# Designing a minibinder against trimethylguanosine synthase

This site asks a binder to cover greasy side chains while satisfying the charged ones around them. On trimethylguanosine synthase from Agaricomycotina, it spans strands and a neighbouring helix, where isoleucines and aromatic rings lie among arginines and acidic residues.

Target sequence: MPENTDDGPATGSVQSATTDASHPSHRNKRRKVETPDQEVNKYDASHLVPRYTDQSEVPEHLRKYFSQRTRYFSLYDNGCLLDEEGWYSVTPEKMADQIAERCRCDTILDAFCGVGGNAIAFAKTCNRVIALDTSPVRLALARHNAAVYGVADRIEFILADYLDFARSYINRSPSSRRIDVVFLSPPWGGPAYLLGSPTKGSAESTEEQQHPEYSLSSILPIPGDELFRLSRGISRNIAYFLPRNSNLSEISALVPSEKDGDPEAEKVEIEEEWMGNKLKALTCYFGGLAGGQEHLF

Starting binder, 74 residues: MDFDDYVTLKIDVQAPGEEALSILRLLRELFASDEEEEEDFEELEEKAEEAAEEGKDVRLIMELEQEVEDEDEE

Predicted structure:
């Protein structure tokens, strides 16, 4: 009863098939005991936040998010972890995978990585992933979640302020390796926005109200146009994850317009991000990420 | 003139020695701009490499400071 025989199903091109058939009683013994801690994630962060397995355990304000948990992480039941902000803000996995396919490159910077939803997806399509966050807890959760997906060693998780990182990077000579794509998923100003609440003042009448546009000036930690311009110092290739009701004129104004006759004129490509029947966000692709502009890459 | 004459990036890395070494090599690639900074990174990488060989975690606290080159101010 060698220990490596029971663990060998993951090795090579399915050596496990032969060893699994040899010892039926040994293969079934683990079902009668609790899962051993020795086989846990080397980045295990399960002590930092509650992990919910049943709706009755979930605080009322998180229940609607928990009901969607496998859309956020298809491997949630394998041990993924979220803090309260993560429940509100994580990019659903299918959206993250779509964005990652569009952002396929050598080196990508995930500027506000949160609990790792996008960084995990980028690890599937990019050679190098740099993932920043200012929260030690969120970064530990992101690393834990990346390990659940088997990609933790492919992501460089760095506890750093993106603004400081960007300003320092830009101030250096960019003569060698460069960051190819910057992904921006900054805070939008709280969970109420995910429910479609207006970004400017509340309306007392809702039956005739057009939903107000979200202004980039509400982006944190600095206004969204300033954040974009800073990030353009790192790379022309920006993917900007923005509220579904973002002001489209503000987005298009981030880059020079053909109407102005500017030789640097470019277009932005806006991708709608749907979860089921609900539009959740926009991803705006700039530079060589936008279709028809691949020469700008 | 104000304190915007310097750009400062603060990094606090607490990780296994292998992960810290990987991060340090990336940071050197992205930020080191002269021989003195290259040597500073190499010293930290040696310490992280020693920790990795011993299976130890490390905590590296770094401050990267550089005067802003596009300004005439001192």
């Amino acid at each position: 009863m060698p220990e490596n025989t029971d663990d060998g199903p993951a090795t090579g091109s399915v050596q496990s098939a032969t060893t699994d058939a040899s010892h039926p009683s040994h293969r079934n013994k683990r079902r009668k005991v609790e899962t051993p801690d020795q086989e846990v994630n080397k980045y295990d962060a399960s002590h930092l936040v509650p992990r919910y397995t049943d709706q009755s355990e979930v605080p009322e304000h998180l229940r609607k998010y928990f009901s969607q948990r496998t859309r956020y992480f298809s491997l949630y039941d394998n041990g993924c972890l979220l803090d309260e902000e993560g429940w509100y803000s994580v990019t659903p996995e299918k959206m993250a995978d779509q964005i990652a396919e569009r952002c396929r490159c050598d080196t990508i910077l995930d500027a506000f990585c949160g609990v790792g939803g996008n960084a995990i997806a980028f690890a599937k399509t990019c050679n190098r992933v740099i993932a920043l966050d200012t929260s030690p807890v969120r970064l530990a959760l992101a690393r834990h979640n990346a390990a659940v997906y088997g990609v933790a060693d492919r992501i460089e998780f760095i506890l750093a302020d993106y603004l400081d990182f960007a300003r320092s990077y830009i101030n250096r000579s960019p003569s060698s390796r460069r960051i190819d794509v910057v992904f921006l998923s900054p805070p939008w100003g709280g969970p109420a926005y995910l429910l479609g609440s207006p970004t400017k003042g509340s309306a007392e009448s809702t039956e005739e109200q057009q939903h107000p546009e979200y202004s980039l000036s509400s982006i944190l930690p600095i206004p969204g146009d300033e954040l974009f311009r800073l990030s353009r110092g790192i790379s022309r290739n920006i993917a900007y994850f923005l509220p579904r009701n973002s002001n489209l004129s503000e987005i298009s104004a981030l880059v020079p317009s053909e109407k102005d006759g500017d030789p640097e004129a470019e277009k932005v490509e806006i991708e709608e991000e749907w979860m089921g029947n609900k539009l959740k966000a926009l991803t705006c692709y700039f530079g060589g990420l936008a279709g028809g502009q691949e020469h700008l890459f | 003139m104000d304190f915007d004459d310097y750009v400062t990036l603060k990094i606090d890395v607490q990780a296994p020695g292998e992960e810290a070494l990987s991060i340090l090599r990336l940071l050197r690639e992205l930020f080191a701009s002269d021989e003195e900074e290259e040597e500073d990174f190499e010293e930290l990488e040696e310490k992280a490499e020693e920790a990795a060989e011993e299976g130890k975690d490390v905590r590296l606290i770094m401050e990267l400071e550089q005067e802003v080159e596009d300004e005439d101010e001192e």

The binder meets this surface mainly through its first strand and first helix, with help from its second helix and second strand. All structures and outcomes here are a model's predictions, and none is a laboratory measurement. Each mutant is compared with the reference, the best design up to that point, and changes always refer to the binder.

## 1. Positions 19 and 26

With E to Q at position 19 and L to Y at position 26, the mutant is predicted to bind far worse. In the reference's first helix, E19 forms a salt bridge with target R143, and L26 rests against target I130 and E156. Glutamine removes the charge and tyrosine adds bulk, so either could be responsible. The mutant cannot be placed reliably on the target.

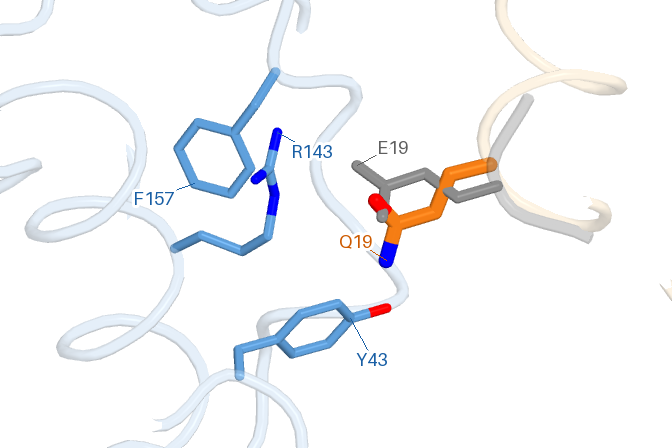
E to Q at position 19, overlaid on the reference pose near target Y43, R143 and F157, with the old side chain gray, the new one orange and target residues blue. Dashes in these pictures mark polar contacts in a single prediction; the text follows the consensus of the predictions, so the two can differ.

## 2. Position 30

Changing L to R at position 30 makes predicted affinity fall sharply. This first-helix leucine lies against target Y169. The mutant has no dependable pose, but a plausible explanation is that arginine brings positive charge into a hydrophobic contact on an already arginine-rich surface.

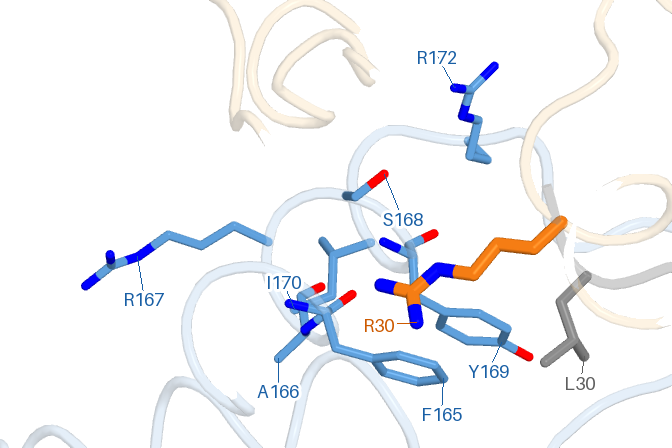
L to R at position 30, overlaid on the reference pose near target F165, Y169 and R172.

## 3. Positions 26, 31 and 37

For L to Y at position 26, F to W at position 31 and E to K at position 37, the predicted effect is strongly negative. Binder F31, in the first helix, nestles among target F165, S168, Y169 and R172, while second-helix E37 pairs with that arginine. Larger rings at 26 and 31 may crowd the interface, and lysine could repel R172. With no trustworthy pose, these possibilities remain unresolved.

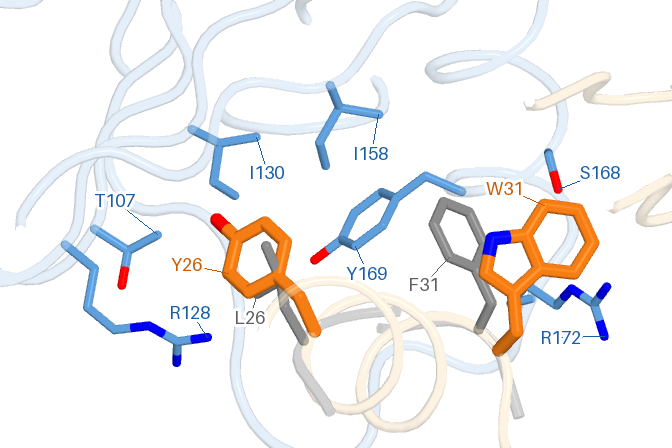
L to Y at position 26 and F to W at position 31, overlaid on the reference pose near target I130, I158, Y169 and R172.

## 4. Positions 9 and 37

The mutant carrying L to K at position 9 and E to Y at position 37 is predicted to bind much worse. First-strand L9 covers target D164, F165 and S168. Lysine could in principle pair with the aspartate, but is a poorer partner for the aromatic ring. Tyrosine at 37 also gives up the salt bridge to target R172. The mutant's placement is uncertain, and neither change is tested alone.

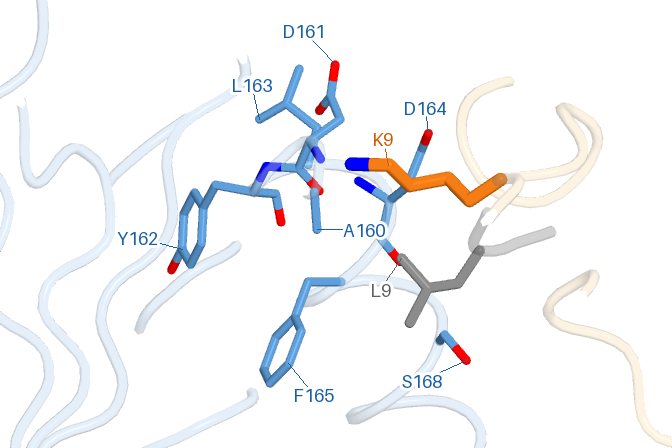
L to K at position 9, overlaid on the reference pose near target D164, F165 and S168.

## 5. Position 64

After L to F at position 64, predicted affinity is essentially unchanged. The second-strand leucine only grazes target R172, and phenylalanine finds no lasting partner. As the pose shifts, binder E19 gains contact with target Y43, while binder E67 loses its backbone hydrogen bond to target N171. The reference stays.

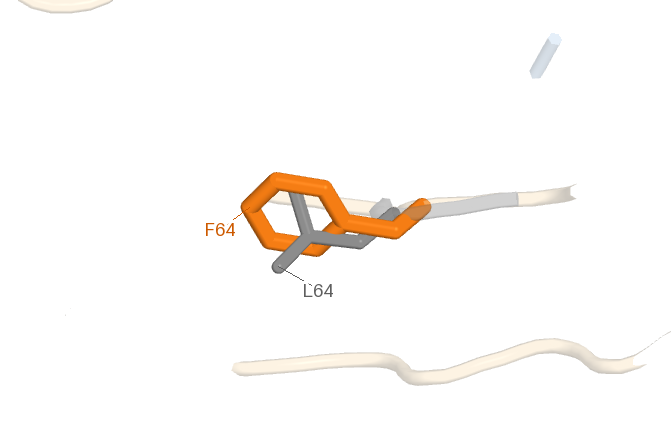
L to F at position 64, with the reference overlaid on the new pose and no target residue near enough to draw.

## 6. Positions 19 and 31

Combining E to L at position 19 with F to Y at position 31 brings a steep fall in predicted affinity. Leucine cannot replace the salt bridge to target R143, and tyrosine adds a hydroxyl that may be hard to accommodate beside target F165 and Y169. No reliable pose emerges to show which matters more.

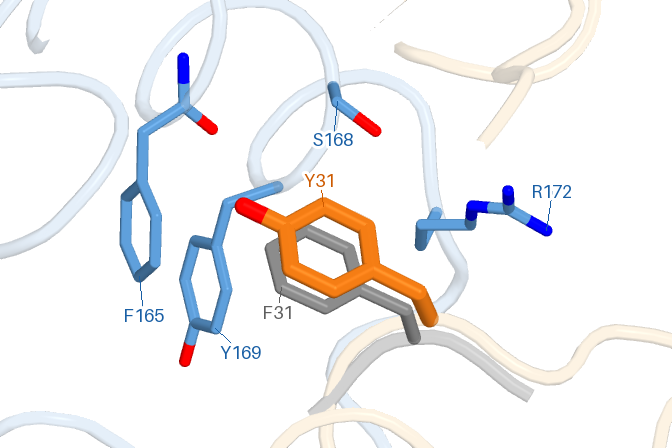
F to Y at position 31, overlaid on the reference pose near target F165, S168, Y169 and R172.

## 7. Position 19

With E to D at position 19, the mutant is predicted to bind far better. The pose shifts, and in place of glutamate's salt bridge to target R143, aspartate sits against target Y43 and hydrogen bonds to it. The shorter acid may let the helix settle more favorably, despite the nearby negative charge of target D153. This mutant becomes the reference.

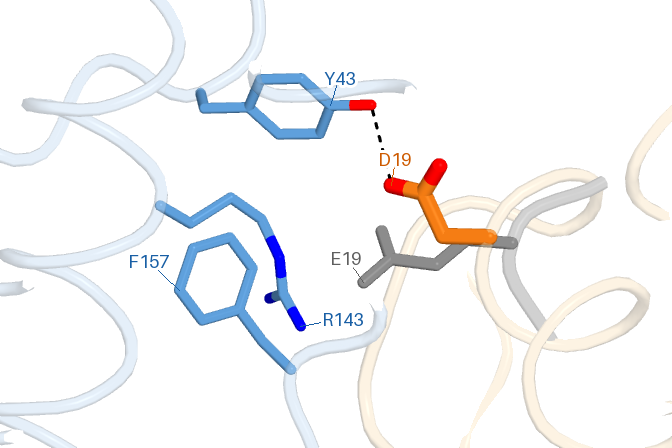
E to D at position 19, with target Y43, R143 and F157.

## 8. Position 23

The predicted effect of I to T at position 23 is neutral. In the first helix, threonine keeps isoleucine's contact with target I158 and adds side-chain and backbone hydrogen bonding with target E156. The shifted pose also brings binder L27 against I158. These gains may merely offset the cost of burying a polar group, and the change is not kept here.

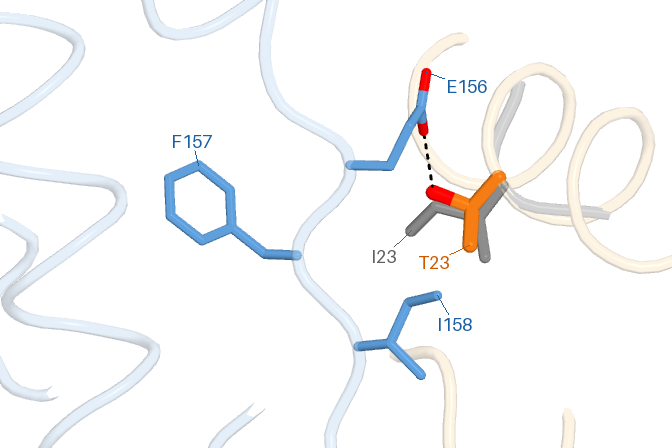
I to T at position 23 beside target E156, F157 and I158, with the reference overlaid on the new pose.

## 9. Positions 12, 33 and 69

Predicted affinity rises with D to E at position 12, S to E at position 33 and E to R at position 69. All three start with only marginal contacts. First-strand E12 now lies against target L159, with a hydrogen bond between their backbones. In the loops, binder E33 meets target R172 and P174 and hydrogen bonds to the backbone of S173, while binder R69 contacts target N171, including through a backbone hydrogen bond.

The shifted pose also brings binder E29 and L30 to target R177. Longer side chains may help engage the rim, though no single change can be credited. All three enter the reference.

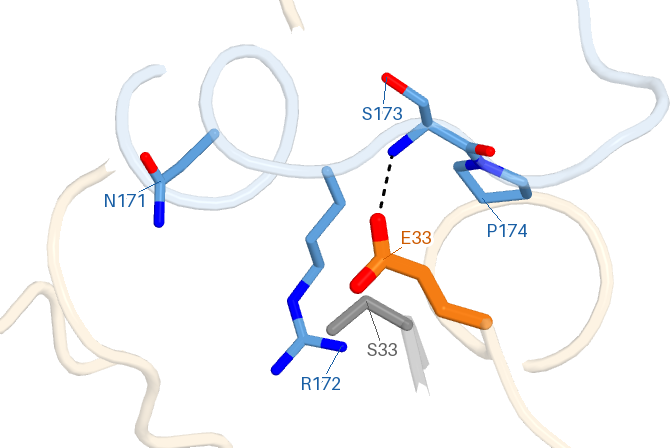
S to E at position 33, with target N171, R172, S173 and P174.

## 10. Positions 11 and 23

Pairing I to F at position 11 with I to T at position 23 has a positive predicted effect. First-strand I11 only brushes target I158, L159 and A160, whereas phenylalanine settles against I158. Binder T23 again hydrogen bonds to target E156. With the pose shift, binder L27 reaches target I158 and binder E33 leaves target P174.

The earlier neutral result for threonine hints that the larger ring helps, but the reference has since changed and F11 is never tested alone. Both changes are carried forward.

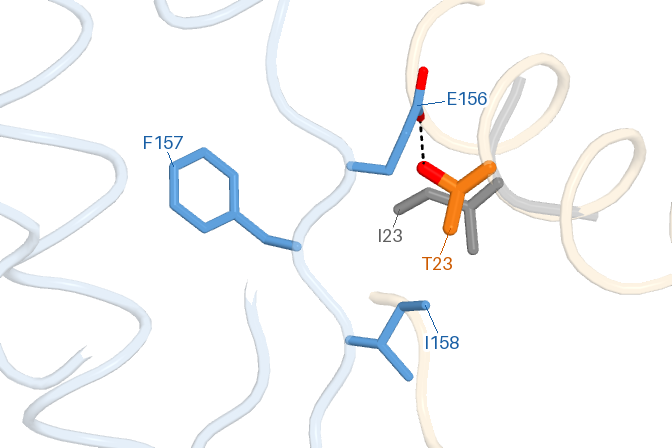
I to T at position 23 near target E156, F157 and I158, with the previous reference overlaid on the new pose.

## 11. Positions 8 and 14

T to S at position 8 and Q to N at position 14 leave predicted affinity level. Both shorten polar side chains on the first strand. Position 8 still skims target D164 and S168, and position 14 trades a faint contact with target N41 for equally faint ones with Q38, K42 and R143. Neither change is kept.

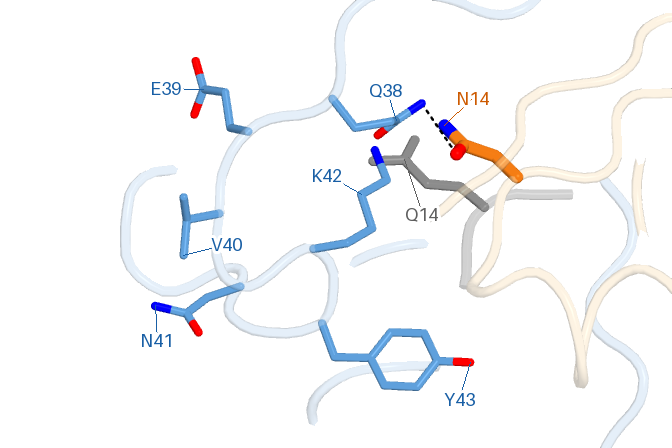
Q to N at position 14, with target Q38, N41, K42 and Y43.

## 12. Position 9

With L to I at position 9, the mutant is predicted to bind about as well as the reference. Although the pose shifts, isoleucine covers the same target residues, D164, F165 and S168. This spot appears to accept either branched hydrophobic shape. Leucine stays.

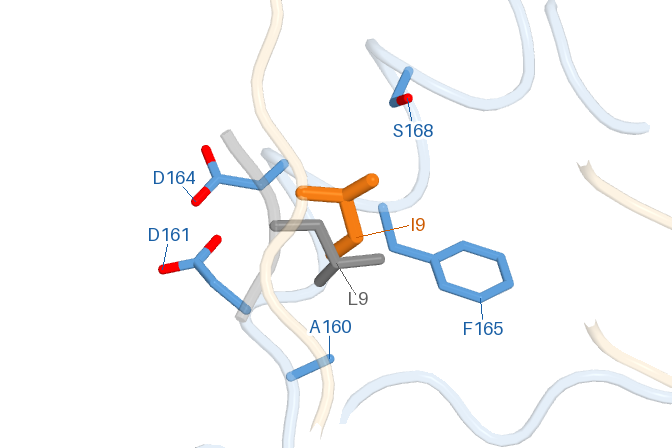
L to I at position 9, with target D164, F165 and S168.

## 13. Positions 32 and 36

A to L at position 32 and E to R at position 36 have no clear predicted effect. The loop residue at 32 loses its glancing contact with target R172, and the second-helix residue at 36, previously without a stable partner, just reaches target R27. Both seem peripheral. The shifted pose also separates binder F11 from target I158, with no evident net cost. The reference is retained.

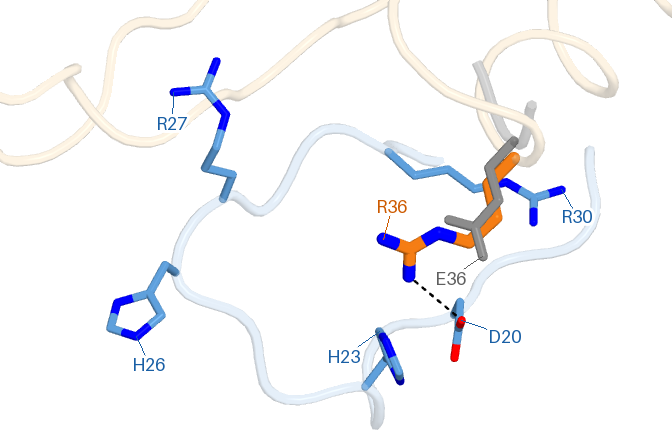
E to R at position 36, with target H23, H26, R27 and R30.

## 14. Positions 31 and 34

The mutant with F to S at position 31 and D to G at position 34 is predicted to bind much worse. Serine loses the ring's contacts with target F165, S168 and Y169 and the backbone hydrogen bond to R172, which it now scarcely reaches. Binder L30 also leaves target I179 as the pose shifts. Position 34 has no consistent target contact either way, so losing the ring is the likelier cause, although glycine could also loosen the loop.

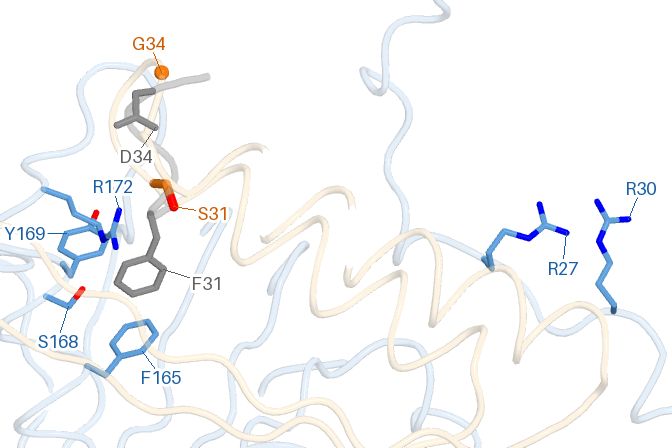
F to S at position 31 and D to G at position 34, with target F165, S168, Y169 and R172.

## 15. Positions 10 and 63

Predicted affinity holds steady with K to R at position 10 and E to R at position 63. First-strand position 10 remains in light contact with target L159 and A160, while second-strand position 63 loses slight contacts with target R30 and R31. In the shifted pose, binder E29 meets target R178, and binder D19 loses a salt bridge to target R143 seen in the current reference. Neither change is adopted.

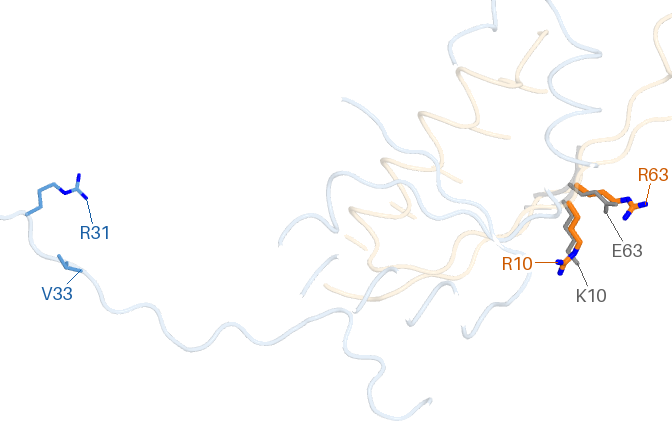
E to R at position 63 and K to R at position 10, with target R31 and V33.

## The resulting design

The best design is mutant 10, which carries F11, E12, D19, T23, E33 and R69. It has a confidently modelled interface and is predicted to bind far better than the starting binder.

Final sequence: MDFDDYVTLKFEVQAPGEDALSTLRLLRELFAEDEEEEEDFEELEEKAEEAAEEGKDVRLIMELEQEVRDEDEE

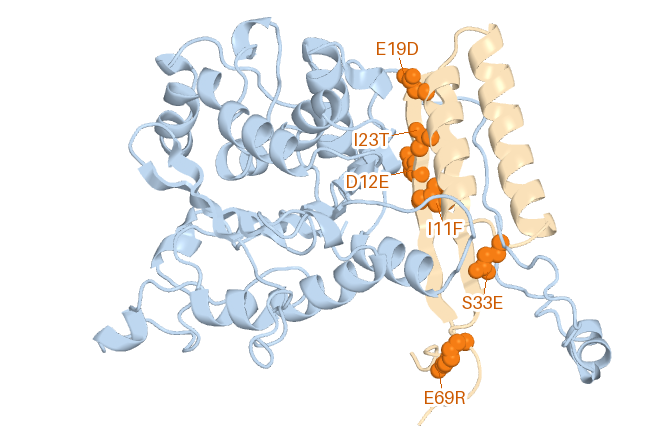
The final complex, with the target pale blue, the binder pale orange and side chains that differ from the start as orange spheres.

## What this target wants

The predictions favor a hydrophobic centre. Binder position 9 takes leucine or isoleucine against target F165, F31 sits among target F165, Y169 and R172, and L30 covers target Y169 and I179. Binder L26 meets target I130, while F11, T23 and L27 gather around target I158.

Around that centre, they favor acids facing basic residues. Aspartate at 19, near target Y43 and R143, is the only isolated change with a large predicted gain. Binder E29, E37, D40 and E43 pair with target R128, R172, R30 and K32, respectively, although these pairs are not tested individually. Hydrogen bonds complete the rim, from binder S22 and T23 to target E156, E12 to L159, E33 to S173, and Q66 and E67 to N171.

The clearest thing to avoid is arginine at 30. Lysine at 9, tyrosine at 26, replacing F31 and removing the acid at 19 or 37 also accompany large predicted losses, but only in combination with other changes. The changes tried at 8, 10, 14, 32, 36, 63 and 64 make little predicted difference, so the predictions favor preserving the centre and tuning side-chain length at its edge.